Side-chain replacements in a nanobody designed against human beta-nerve growth factor

Human beta-nerve growth factor is a secreted protein that supports the survival of sensory and sympathetic neurons. The site examined here comprised several beta strands and adjoining loops, with exposed hydrophobic side chains bordered by polar ones.

Target sequence: SSSHPIFHRGEFSVCDSVSVWVGDKTTATDIKGKEVMVLGEVNINNSVFKQYFFETKCRDPNPVDSGCRGIDSKHWNSYCTTTHTFVKALTMDGKQAAWRFIRIDTACVCVLSRKAVRRA

Starting nanobody (VHH): QWQLVESGGGLVQAGGSLRLSCTASGFSINLNFVAWYRQTAGNEREWVAFIFSGRTANYAKSVKGRFTISRDNAKNTVYLQMNSLKPEDTAVYYCATVFLGPNPFEIETYWGQGTPVTVSS

Folding the sequences together gives this model.
């Protein structure tokens, strides 16, 4: 098994992510914010095809105790967060099936905020 | 003519059971996604259960554990077994299926006419 971080040429990830092919999505949020049914299997020309989505999310919001790896914690609060993108998928909404943009997890990014300055 | 026909609706007392049927005529639904929706007055249709070409079934939270969707390919029919019925299950129930043509933007949605279900307290 592997339990140490992945790096290249002395580089380290600021946030750690995991990626999976999702083949069991049944509902999703479309670009208008509405819940839609995802047609995970579709019949095309008498053959059944499955819809798969490549999703990437954060492994851990805090890869180190202070948040993101490699951030100056004296001046910054930080944490890793999953971001979203929209992909076209065959969906159903209670009126009709259609290709709609649905939200999927796409990356893990570090979010910074500046710490308040306290003077005693 | 190609059509979906729902049947099996009616009046039933709370705690009772009904089995709805969705039968296709003029075409085969054996490889098709089939969904049951329901609609109350003044509201949009809401999905209840759906089944893919195999045996993968999915249920809305409000009916999970009480309703079972199933497929009988020999009869070109999809069933919705509704047990432990409650007054809030009162609605018109519709089945739907989807066809795609060779062009992936050629999408046809077929709806049945609906079968009313009334659950009295």
């Amino acid at each position: 098994s592997s339990s140490h971080p992945i790096f290249h040429r002395g580089e380290f990830s600021v946030c750690d992510s995991v990626s999976v092919w999702v083949g069991d999505k049944t509902t999703a949020t479309d670009i208008k914010g509405k819940e839609v049914m995802v047609l995970g299997e579709v019949n095309i020309n008498n053959s059944v095809f499955k819809q798969y989505f490549f999703e990437t999310k954060c492994r851990d919001p805090n890869p180190v105790d202070s948040g993101c790896r490699g951030i100056d914690s004296k001046h910054w609060n930080s944490y890793c967060t999953t971001t979203h993108t929209f992909v076209k998928a065959l969906t159903m909404d209670g009126k009709q099936a259609a290709w709609r943009f649905i939200r999927i997890d796409t990356a893990c990014v570090c979010v910074l905020s500046r710490k308040a300055v306290r003077r005693a | 003519q190609w059509q979906l026909v729902e049947s099996g609706g009616g009046l039933v007392q709370a705690g009772g059971s009904l089995r709805l049927s969705c039968t296709a005529s003029g075409f085969s639904i054996n490889l098709n996604f089939v969904a049951w929706y329901r609609q109350t007055a003044g509201n949009e249709r809401e999905w209840v259960a759906f089944i893919f070409s195999g045996r993968t079934a999915n249920y809305a939270k409000s009916v999970k554990g009480r309703f079972t969707i199933s497929r009988d390919n020999a009869k070109n029919t999809v069933y919705l077994q509704m047990n432990s019925l409650k007054p809030e299950d009162t609605a018109v129930y519709y089945c739907a299926t989807v066809f795609l043509g060779p062009n992936p933007f050629e999408i046809e949605t077929y709806w049945g006419q609906g079968t009313p279900v009334t659950v009295s307290s």

All structures and effects on binding were computed, not measured. Residues were numbered sequentially along each chain, without an antibody numbering scheme, and belong to the nanobody unless assigned to the target. Each candidate was built from, and compared with, the best sequence so far, termed the working design.

The first candidate combined F52I, A57T and N58Y in CDR2. Phe52 had rested against target Leu39, Gly40 and Glu41, and Asn58 against target Thr26, while Ala57 had no consistent partner. The candidate was far inferior by the score and was set aside. It could not be placed reliably on the target, so no contact or single replacement could be blamed.

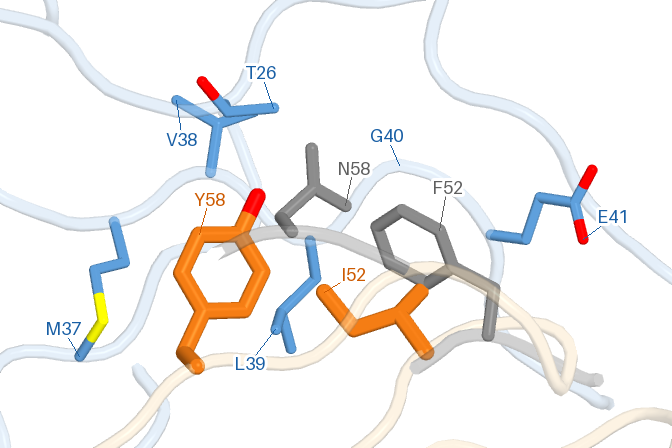
F52I and N58Y near target Thr26 and Met37 to Glu41, with old side chains gray, new ones orange and target residues blue. The close-ups each come from a single predicted structure, whose polar contacts are dashed; some don't hold up in repeat predictions, and the text doesn't count them.

L31N replaced a CDR1 leucine that touched target Asn43, Asn46 and Val48. It was predicted to be tolerated, without benefit, and was not kept. Asn31 formed a backbone hydrogen bond to target Asn43 while Asn32 lost its own bond there, suggesting a roughly even exchange.

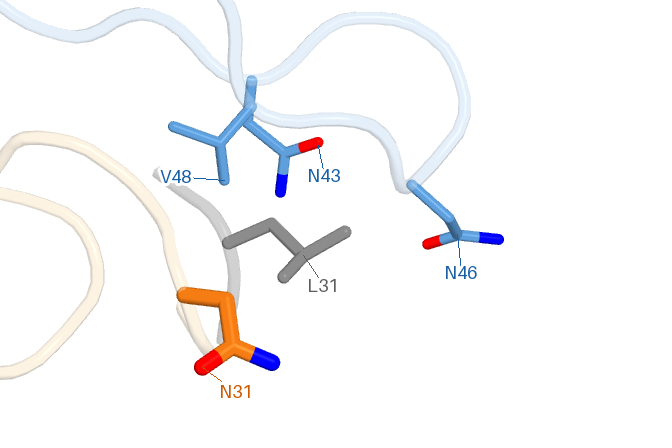
L31N beside target Asn43, Asn46 and Val48.

In CDR2, S53H replaced a serine that hydrogen-bonded to target Glu41. The modelled interface improved, and this candidate became the working design. His53 reached target Val48, and the backbones of His53 and Gly54 both bonded to target Glu41. The gain may have come from better seating of this loop around the glutamate.

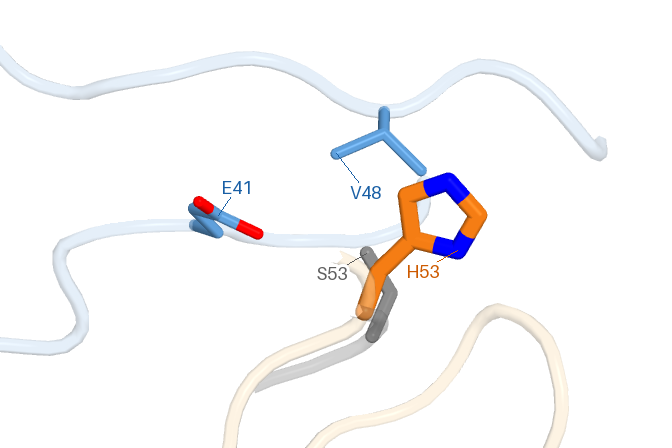
S53H with target Glu41 and Val48.

P104I altered CDR3, where proline lay against target Trp99 and made a backbone hydrogen bond to it. Predicted binding was essentially unchanged, and proline stayed. Isoleucine preserved both interactions and also reached target Ile44, but the added hydrophobic contact brought no evident advantage.

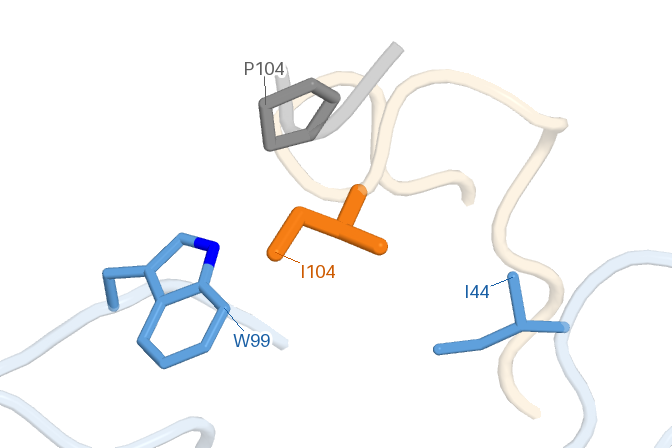
P104I with target Ile44 and Trp99.

The next candidate carried F50T, F52H and P104D. In CDR2, Phe50 had covered target Thr26 and Met37, and Phe52 target Leu39 to Glu41; Pro104 had engaged target Trp99. The set was neutral by the score and was not adopted. Thr50 only grazed target Met37, His52 retained target Gly40 and Glu41, and Asp104 touched target Trp99 without the backbone bond. Histidine's flat ring may have substituted adequately for phenylalanine.

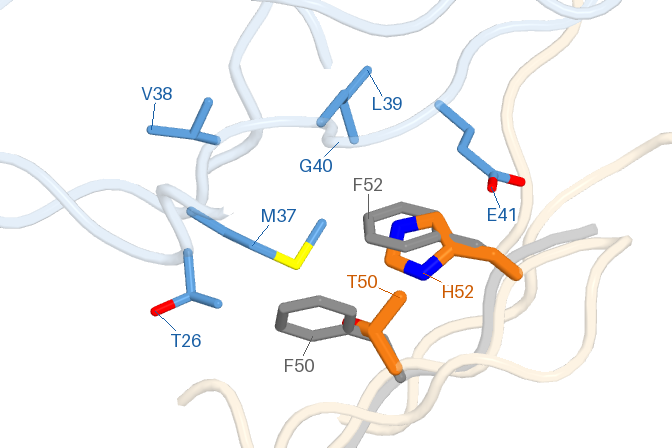
F52H and F50T near target Thr26 and Met37 to Glu41.

G54S and T56R were introduced together in CDR2. Gly54 had bonded to target Glu41 through its backbone, whereas Thr56 had made no lasting contact. The pair was predicted to boost binding slightly and was carried forward. Ser54 added a side-chain hydrogen bond to target Glu41, and Arg56 formed a salt bridge with it. A hydroxyl donor and a positive charge both suit a carboxylate, which plausibly explained the small shared gain.

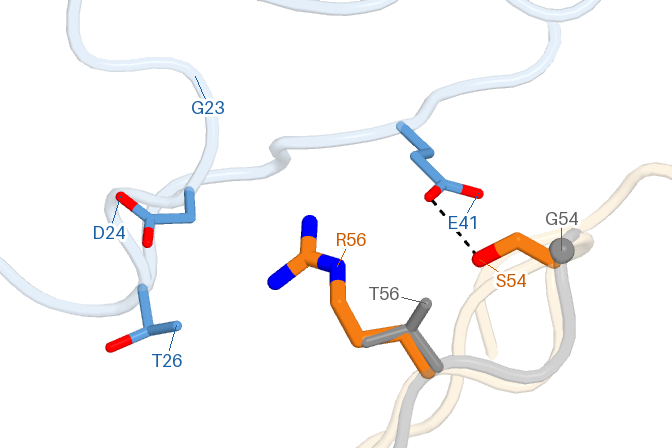
T56R and G54S with target Gly23, Asp24, Thr26 and Glu41.

H53S restored serine where histidine touched target Val48. The modelled interface neither improved nor deteriorated, so His53 remained. Ser53 only brushed target Glu41 and Val48. Histidine's earlier advantage apparently depended on context, perhaps fading once Ser54 and Arg56 held the glutamate.

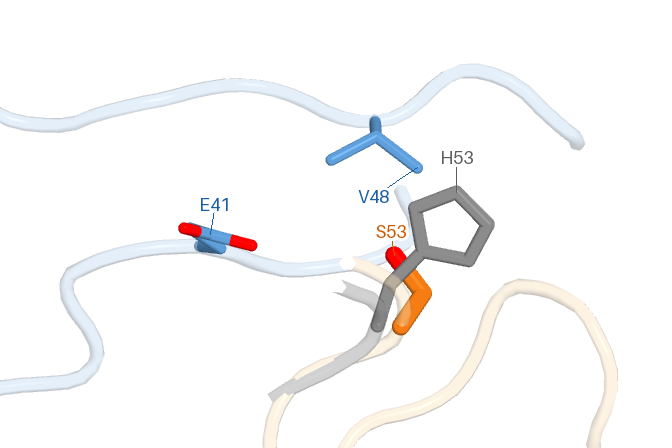
H53S beside target Glu41 and Val48.

F33L, H53A and F99R spanned all three CDRs. Phe33 had contacted target Met37 and Leu39, His53 target Val48, and Phe99 target Asn43. Predicted to be advantageous, the combination became the working design. Leu33 kept only target Leu39, Ala53 made marginal contacts, and Arg99 found no stable partner. Elsewhere, Leu100 gained target Val42 and Ile107 gained target Trp99. The replaced residues' own contacts did not explain the result, although CDR3 may have settled more favorably.

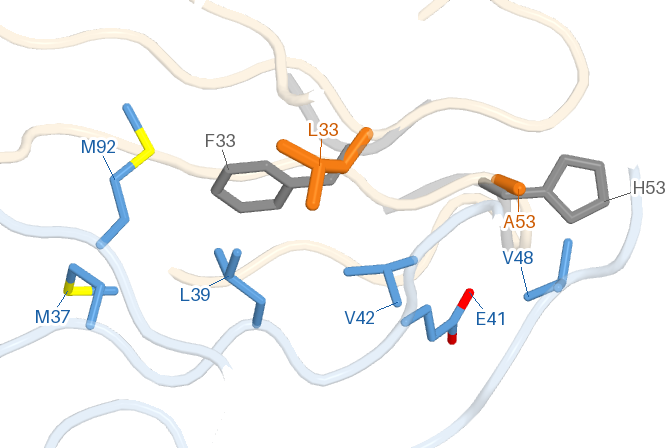
F33L and H53A among target Met37, Leu39, Glu41, Val42, Val48 and Met92.

F52Y and A53K enlarged two CDR2 residues. Phe52 had lain over target Gly40 and Glu41, and Ala53 had scarcely reached target Glu41 and Val48. This candidate was slightly inferior by the score and was dropped. Tyr52 added hydrogen bonds to the backbone of target Val38 and Gly40, and Lys53 met target Val48. However, Leu31 lost its packing against target Asn43, Asn46 and Val48, which possibly outweighed the additions.

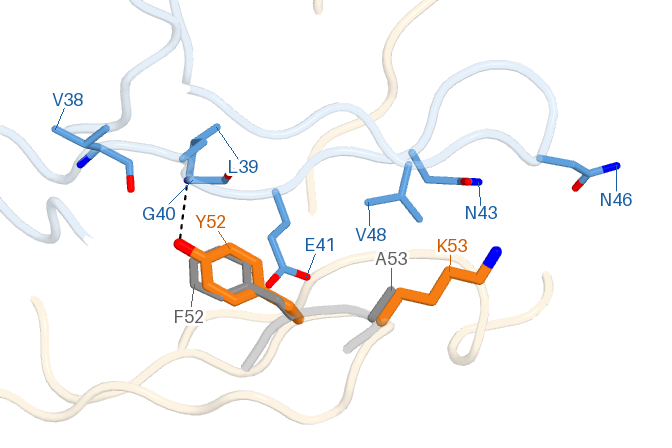
F52Y and A53K near target Val38 to Glu41, Asn43, Asn46 and Val48.

Another candidate combined F50V, R99F and P104I. Phe50 had touched target Met37, Arg99 had lacked a regular partner, and Pro104 had adjoined target Trp99. The modelled interface improved, and all three replacements were retained. Val50 still met target Met37, Phe99 remained unengaged, and Ile104 spanned target Ile44 and Trp99 with the backbone bond intact. Framework Tyr37 gained a hydrogen bond to the backbone of target Met92. Because P104I alone had been neutral earlier, the benefit probably involved its companions or the altered background.

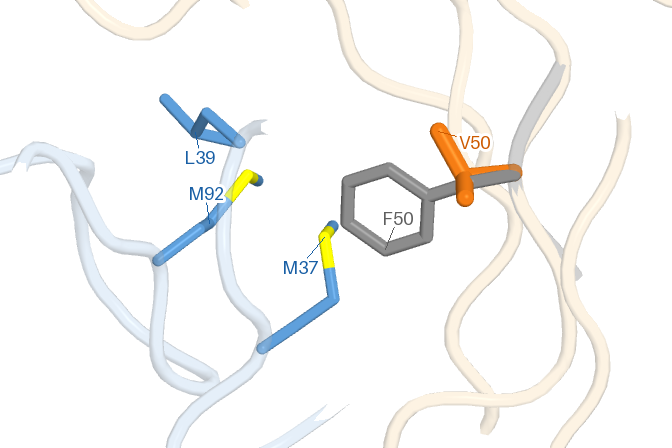
F50V with target Met37, Leu39 and Met92.

F52T, N58K and I104P followed. Phe52 had contacted target Gly40 and Glu41, Asn58 target Thr26, and Ile104 target Ile44 and Trp99. Together the replacements were predicted to diminish binding, and none was kept. Thr52 hydrogen-bonded to target Glu41 but left target Gly40, Lys58 stayed against target Thr26, and Pro104 no longer reached target Ile44. Reduced packing and loss of the salt bridge from Arg56 to target Glu41 may both have contributed.

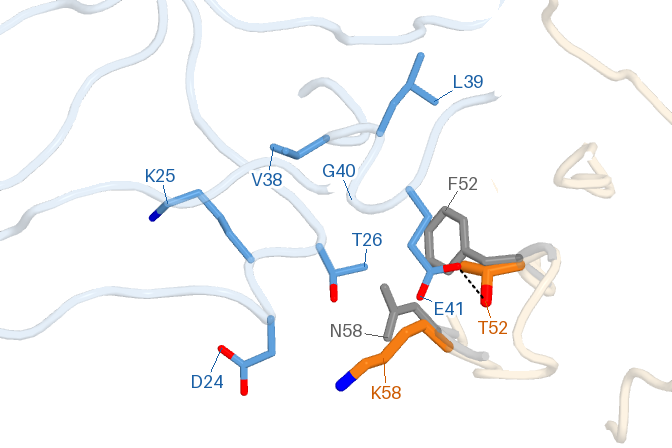
F52T and N58K near target Asp24 to Thr26 and Val38 to Glu41.

S54N replaced the serine whose backbone and hydroxyl both bonded to target Glu41. The modelled interface deteriorated, and Ser54 was retained. Asparagine kept a side-chain bond to the glutamate, but the backbone bond and the Arg56 salt bridge disappeared. The larger amide probably disturbed a closely fitted polar network.

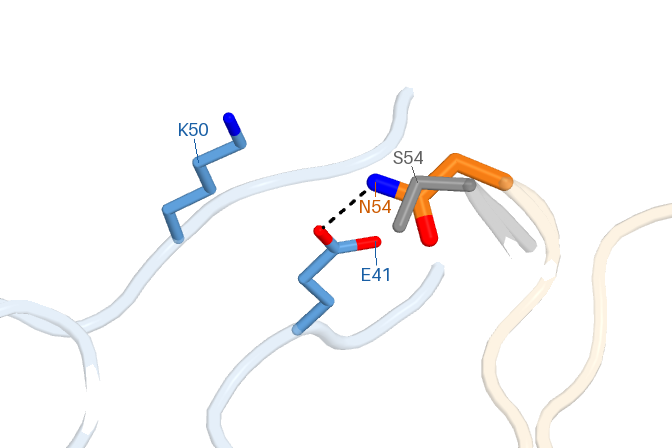
S54N with target Glu41 and Lys50.

At the base of CDR3, A96V enlarged an alanine in faint contact with target Met92. It was predicted to be tolerated but offered no gain, so alanine stayed. Val96 met the methionine more fully, while Tyr37 lost its bond to that residue's backbone and Val98 lost target Leu39. These changes may have cancelled out.

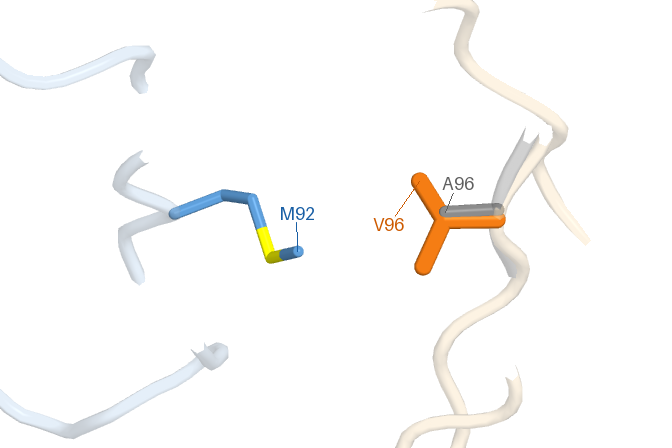
A96V beside target Met92.

V50F, F52T and R55G were combined in CDR2. Val50 had touched target Met37 and Phe52 target Gly40 and Glu41, while Arg55 had no persistent contact. The set was predicted to be severely damaging and was discarded. Phe50 reached target Thr26 and Met37, and Thr52 again bonded to target Glu41 without covering target Gly40. Trp47 lost target Thr26, and Ile107 lost target Trp99. Removal of the ring at position 52 was a plausible contributor, although its effect was not isolated.

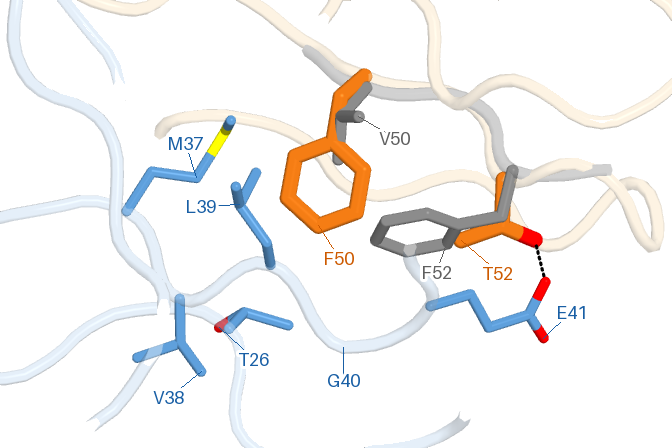
F52T and V50F near target Thr26 and Met37 to Glu41.

The best design overall was the tenth candidate, which was far superior to the start by the score and had a confidently modelled interface. Its net replacements were F33L, F50V, S53A, G54S, T56R and P104I.

Final nanobody: QWQLVESGGGLVQAGGSLRLSCTASGFSINLNLVAWYRQTAGNEREWVAVIFASRRANYAKSVKGRFTISRDNAKNTVYLQMNSLKPEDTAVYYCATVFLGPNIFEIETYWGQGTPVTVSS

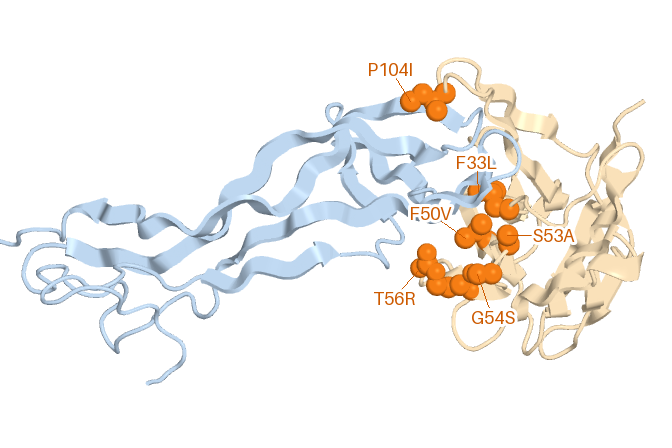
The whole final complex, with the target pale blue, the nanobody pale orange and side chains that differ from the start as orange spheres.

Taken together, the predictions favored hydrophobic coverage of the target's strands: Leu33 and Val98 on target Leu39, Trp47 and Val50 on target Met37, Leu100 on target Ile44 and Leu90, and Ile104 and Ile107 on target Trp99. Framework aromatics Tyr37 and Trp111, together with Thr109, supplied packing and hydrogen bonds to the target backbone between Met92 and Ala97, although these positions were never varied.

Around target Glu41, the predictions favored a compact hydrogen-bond donor at position 54, paired with arginine at 56, and a flat ring, preferably phenylalanine, at 52. With that arrangement in place, a small residue sufficed at 53. They disfavored asparagine at 54 and combinations placing isoleucine or threonine at 52, and they gave little reason to add bulk or hydrogen bonds at the expense of neighboring contacts.